The binder covers a surface of the bacterial antitoxin HigA made of its N-terminal loop, the acidic helix that follows, and a later loop and helix.

Target sequence: MNKRKPTHPGEILLEDVIKPLGLTITEAAKDLGISRKTLSEIVNGKSSITPETAVRIALATNTSAESWLNMQIKLDLWTALQDKPRNVIKFPVSA

Starting design, a helical minibinder of 85 residues: SKIEKALKKVQEAIKNNSPDLNPLLMKLLEVLDGASEEEIKKVYKELLEVVEKQKNKSEEEKKKLFKQINRKFEAHYYDYAPDYQ

Here is the predicted structure of the unmutated complex.
Amino acid sequence: MNKRKPTHPGEILLEDVIKPLGLTITEAAKDLGISRKTLSEIVNGKSSITPETAVRIALATNTSAESWLNMQIKLDLWTALQDKPRNVIKFPVSA
Amino acid sequence: SKIEKALKKVQEAIKNNSPDLNPLLMKLLEVLDGASEEEIKKVYKELLEVVEKQKNKSEEEKKKLFKQINRKFEAHYYDYAPDYQ
């Protein structure tokens, strides 16, 4: 397994988008059409970027929603792989 | 190639202090999706070299650029996939 955790995409949103624009979390949340609590949880790594939120961020930043979701998926996969499920049986292979 | 085109745009944005650096970096990482580990490492190294060579940037400015580049590469694949190691 990889020793390092992938960066949460909320950190990229905060450090590379919100802060350089001089926006407060309250202002950015309003501009994204989401609650301040939702945005705060995302930028602090407490909540995932959902598909709807990724679309909102993409529209606001002239980026693709897929780019934000791909970052989230890589983090989510890393997280799931840290404690691999043990109650999984491989599907049968044809003999 | 799409990777070469996207990389050139990022390199120019770094050199010119373009406000478009973030979306251009995001696009570069999008087109790197599915590239070989070798190609991804090559692109990463080229970006770090471009930043290091900027004579008109302070060490603090270079540090911020390295951090932005590293955040994105670490989010996408650099330390994530076992096959990259």
């Amino acid at each position: 397994m990889n020793k390092r955790k992938p960066t949460h995409p909320g950190e990229i949103l905060l450090e590379d988008v919100i802060k350089p624009l001089g926006l407060t979390i309250t202002e950015a949340a309003k501009d994204l059409g989401i609650s301040r609590k939702t945005l705060s949880e995302i930028v602090n790594g407490k909540s995932s970027i959902t598909p709807e939120t990724a679309v909102r961020i993409a529209l606001a930043t002239n980026t693709s929603a897929e780019s934000w979701l791909n970052m989230q998926i890589k983090l989510d996969l890393w997280t799931a792989l840290q404690d691999k499920p043990r109650n999984v049986i491989k599907f049968p292979v044809s003999a | 190639s799409k990777i070469e085109k996207a990389l050139k745009k990022v390199q120019e944005a770094i050199k010119n202090n373009s406000p478009d650096l973030n979306p251009l970096l995001m696009k570069l990482l999008e087109v790197l999706d599915g590239a070989s580990e070798e190609e991804i490492k090559k692109v990463y190294k080229e970006l770090l070299e471009v930043v290091e060579k900027q004579k008109n940037k302070s060490e603090e400015e270079k540090k911020k650029l390295f951090k932005q580049i590293n955040r994105k590469f670490e989010a996408h694949y650099y330390d994530y996939a076992p096959d990259y190691q």

All structures and outcomes here are computed predictions about the interface, not measurements. Each trial mutates the reference, meaning the best binder so far, and is compared with it.

Problem: Binder Y78, in helix 4, only grazes target R4. Should I prioritize Y78G when choosing which binders to make?

Solution: No particular reason; predicted binding is about the same. Glycine also grazes R4, so the ring seems to add little here.

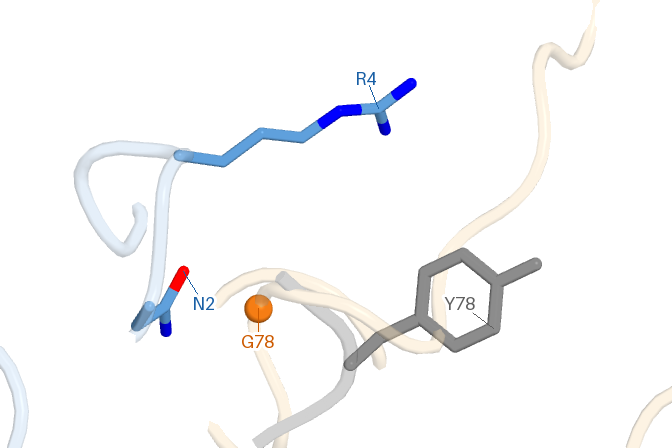
Y78G near target N2 and R4, with the old side chain gray, the new one orange and target residues blue. Dashes in these pictures mark polar contacts in a single prediction; the text counts only contacts that most of the models share.

Problem: Binder R71, in helix 4, lies against target E11 and E15 and forms a salt bridge with D16. With R71H, is binding tightened or loosened?

Solution: Greatly loosened, the prediction suggests. No reliable pose emerges. Histidine, shorter and mostly neutral, probably cannot satisfy this acidic patch.

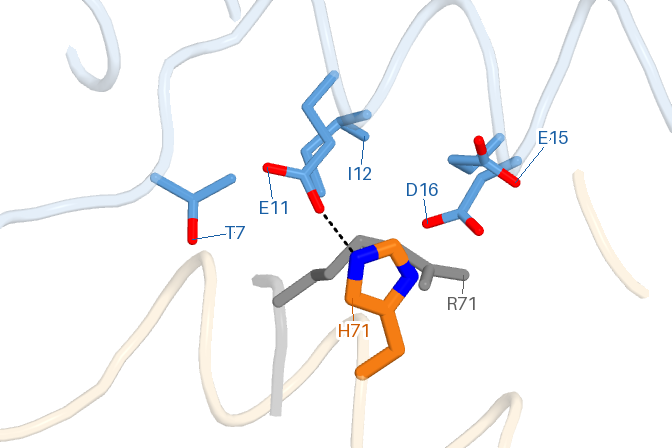
R71H with target T7, E11, I12, E15 and D16.

Problem: In binder helix 4, E74 pairs with target R4, while D79 has no steady contact. Are E74R and D79I together expected to increase affinity?

Solution: No; little change is expected. R74 makes a backbone hydrogen bond with target T7 and I79 brushes R4, perhaps offsetting the lost salt bridge.

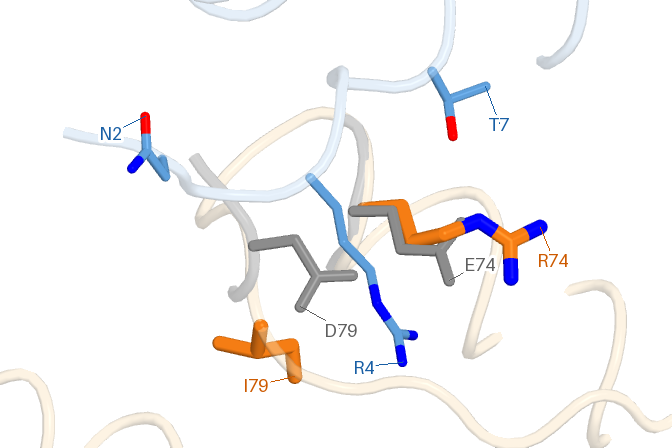
E74R and D79I with target N2, R4 and T7.

Problem: What's the binding outcome of R71Y, which replaces the arginine facing target E11, E15 and D16?

Solution: A large predicted reduction, with no dependable pose. Tyrosine's neutral ring cannot form the salt bridge, a likely cause.

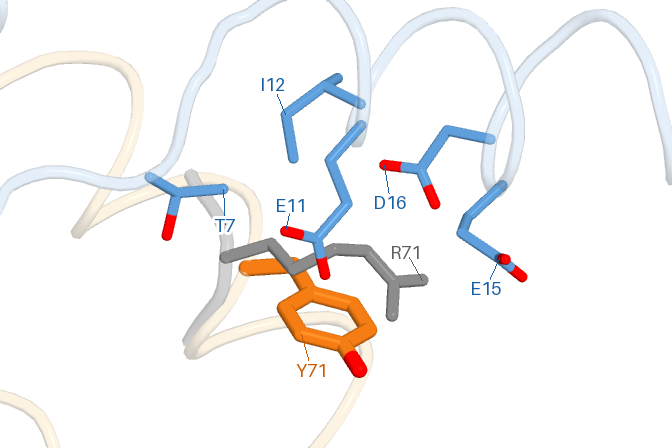
R71Y with target T7, E11, I12, E15 and D16.

Problem: Binder A81, in the loop after helix 4, has no steady target contact. Should I prioritize A81S?

Solution: No particular reason; modelled binding hardly moves. Serine skims target R4 and binder Y80 gains a backbone hydrogen bond to it, without evident benefit.

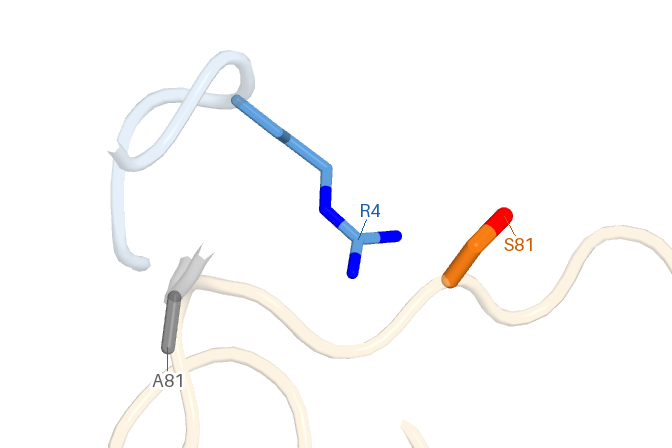
A81S near target R4, with the old binder laid onto the new pose.

Problem: Binder V50, in helix 3, makes no lasting contact with the target. Does V50F tighten or loosen binding?

Solution: Seemingly neither, as computed. Phenylalanine does not engage the target either, which probably explains it.

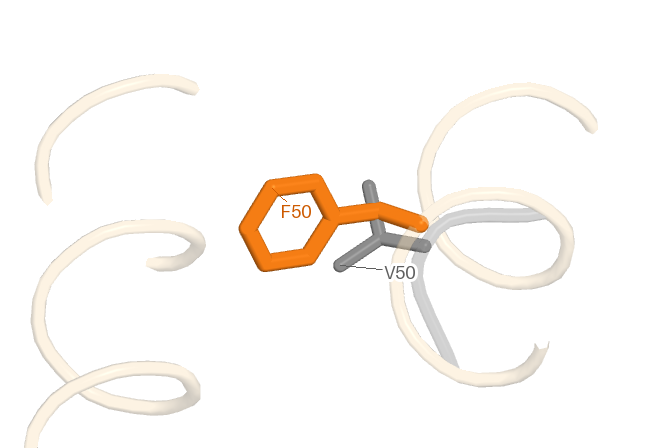
V50F, with no target residue close enough to draw.

Problem: Binder A75, in helix 4, nestles against target T7 and M71. Is A75R expected to increase affinity?

Solution: No; a large decrease is expected. The binder cannot be placed with confidence, probably because arginine is too big for alanine's space.

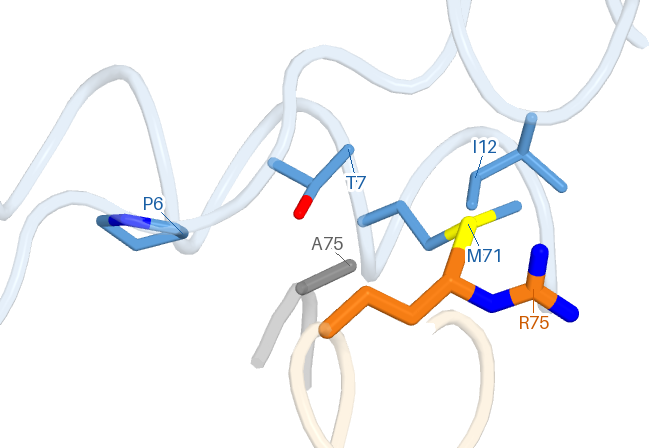
A75R with target P6, T7, I12 and M71.

Problem: In binder helix 4, R71 meets target E11, E15 and D16, while Y80 has no steady partner. What's the binding outcome of R71E with Y80F?

Solution: A large predicted reduction, and an uncertain pose. Repulsion between glutamate and the acidic patch is plausible, though neither mutation is tested alone.

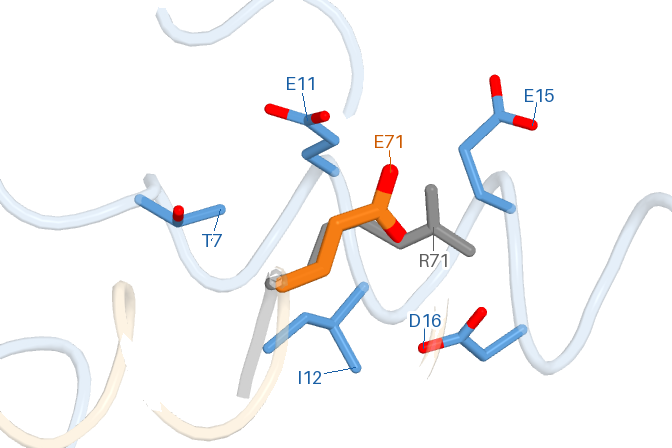
R71E, laid onto the earlier design's pose, with target T7, E11, I12, E15 and D16.

Problem: R71K keeps a positive charge where arginine meets target E11, E15 and D16. Should I prioritize it?

Solution: No, deprioritize it; predicted binding falls sharply. No trustworthy pose is found. Charge alone appears insufficient, so arginine's reach and flat, hydrogen-bonding guanidinium group probably matter.

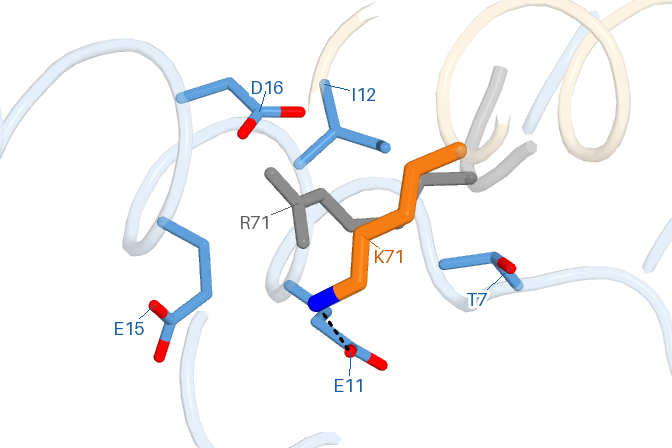
R71K with target T7, E11, I12, E15 and D16.

Problem: Binder Q68, in helix 4, rests on target D16, and loop residue A81 has no steady contact. With Q68N and A81T, is binding tightened or loosened?

Solution: Loosened, by the look of the prediction, and the pose is uncertain. Asparagine may be too short to reach D16, but the mutations' effects cannot be separated.

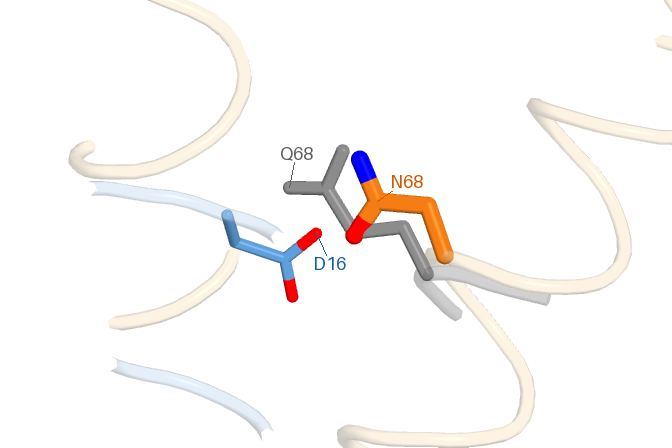
Q68N with target D16.

Problem: Binder H76, in helix 4, touches target M71 and makes a backbone hydrogen bond to target K74. Is H76L expected to increase affinity?

Solution: Yes, a large increase is expected. Leucine sits against target N70 and M71, and binder E74 gains a backbone hydrogen bond with target T7. A nonpolar side chain probably suits the methionine better. H76L joins the reference.

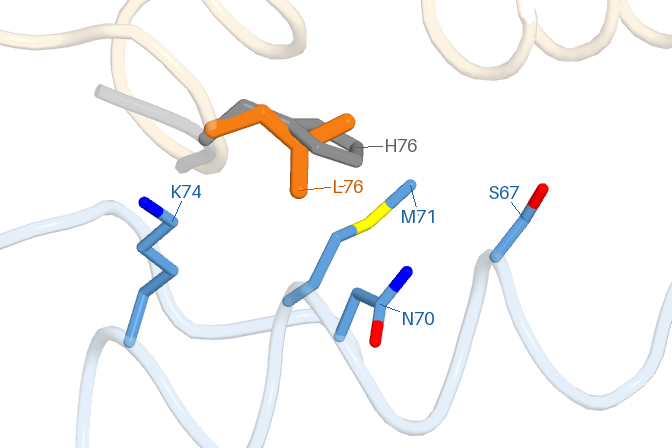
H76L with target S67, N70, M71 and K74.

Problem: Binder K72, in helix 4, leans on target I12 and forms a salt bridge with D16. What's the binding outcome of K72H?

Solution: A predicted improvement. Histidine fits against both I12 and D16, and binder R71 gains a backbone hydrogen bond to target T7. The ring's fit may outweigh the lost salt bridge. K72H is carried forward.

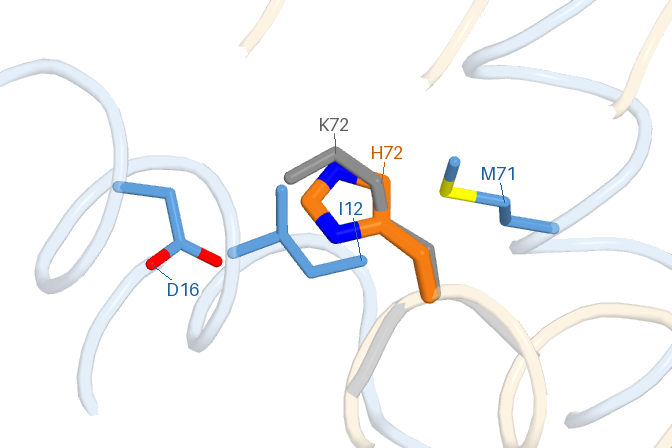
K72H with target I12, D16 and M71.

Problem: In the reference, Q68 contacts target D16 and Y78 now rests on target P6. Should I prioritize Q68R with Y78D?

Solution: No, deprioritize the pair; computed binding falls steeply. R68 forms a salt bridge with D16, while D78 leaves P6 to touch target N2 and pair with R4. These favorable-looking contacts do not explain the loss.

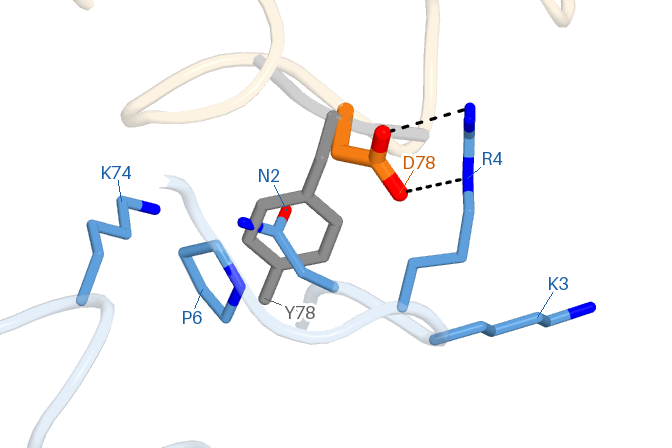
Y78D with target N2, K3, R4, P6 and K74.

Problem: Binder E74 pairs with target R4 and bonds to the backbone of T7, while binder Y78 lies on target P6. With E74R and Y78G, is binding tightened or loosened?

Solution: Tightened, as modelled. R74 takes over the P6 contact and hydrogen-bonds to the backbone of target K5, despite the like charge of nearby R4. The G78 backbone bonds to R4, and binder N22 and D79 reach target D16 and N2, respectively. Neither mutation helped in its earlier setting; perhaps removing the ring makes room for arginine. Both join the reference.

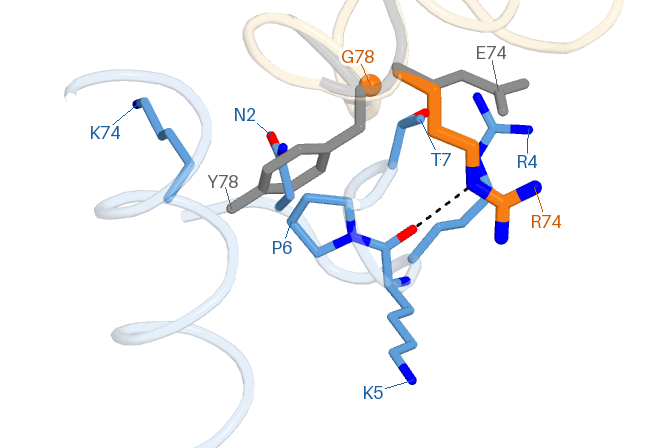
E74R and Y78G with target N2, R4, K5, P6, T7 and K74.

Problem: Binder M26, in helix 2, lies against target T63, W68 and M71. Is M26Q expected to increase affinity?

Solution: No; no real change is expected. Glutamine keeps T63 and W68 and trades M71 for a hydrogen bond to target S67. Binder E30 loses its bond to S67, and D79 its packing against target K3. Gains and losses may cancel, and the reference keeps M26.

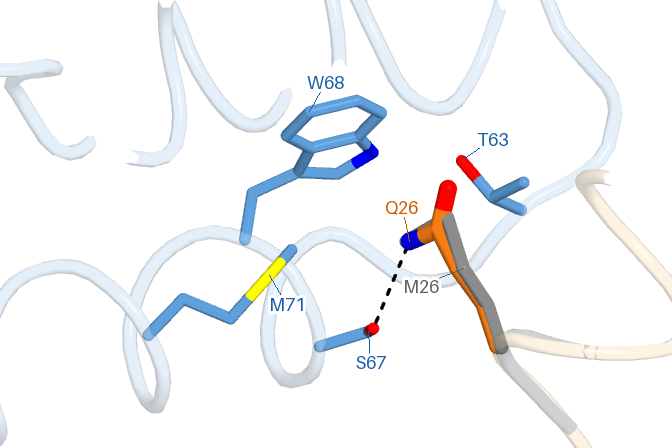
M26Q with target T63, S67, W68 and M71.

Problem: Binder R71 now engages target T7 as well as E11, E15 and D16. What's the binding outcome of R71Y in this setting?

Solution: A large predicted reduction. Tyrosine holds only T7, and abandoning the acidic patch is the likely cause. Binder M26 gains target S67, but N22 loses target D16, and G78 and A81 lose their backbone bonds to target R4.

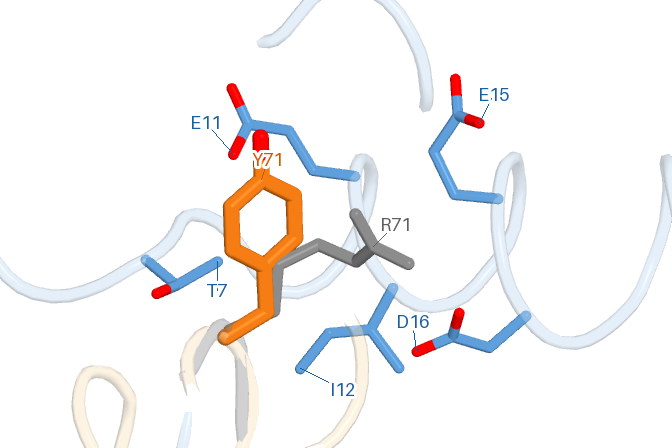
R71Y with target T7, E11, I12, E15 and D16.

Problem: Binder Y77, in helix 4, just brushes target N2. Should I prioritize Y77L?

Solution: No, deprioritize it; predicted binding drops sharply. Leucine makes no steady contact. Although binder M26 gains target S67, L76 loses target N70 and M71, and R71 stops packing against target T7. Tyrosine's own contact cannot explain this; it may help position the helix.

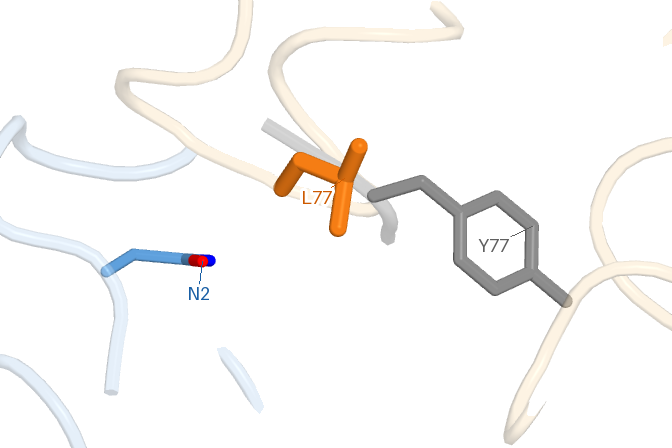
Y77L with target N2.

The best design overall carries K72H, E74R, H76L and Y78G. It has a confidently modelled interface and is predicted to bind far better than the start.

Final sequence: SKIEKALKKVQEAIKNNSPDLNPLLMKLLEVLDGASEEEIKKVYKELLEVVEKQKNKSEEEKKKLFKQINRHFRALYGDYAPDYQ

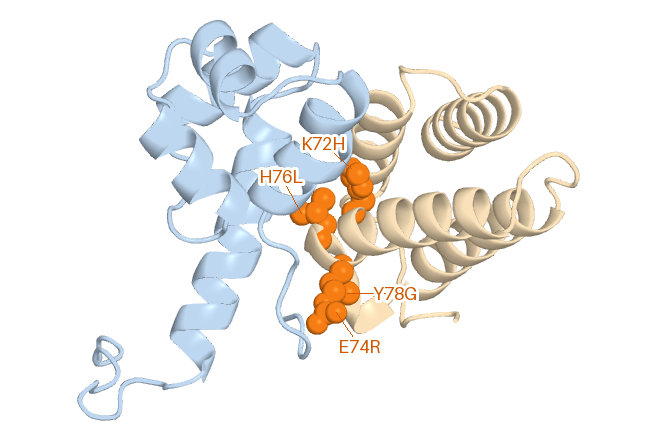
The final complex, with the target pale blue, the binder pale orange and side chains that differ from the start as orange spheres.

The predictions favor a binder whose helix 4 carries most of the interface. Position 71 needs arginine against target E11, E15 and D16. Histidine is preferred to lysine at 72, against target I12 and D16. Beside target M71, the favored side chains are a small alanine at 75 and a nonpolar leucine at 76. Arginine at 74 together with glycine at 78 suits the target's N-terminal loop, apparently through hydrogen bonds involving the backbone. On binder helix 2, position 26 covers target T63 and W68 with either methionine or glutamine.

The predictions argue against replacing binder R71, even with lysine, crowding position 75 with arginine, or swapping Y77 for leucine, however slight its contact looks. Keeping binder Q68 is prudent, although it is only changed alongside other mutations. Added salt bridges do not by themselves promise better predicted binding to this surface.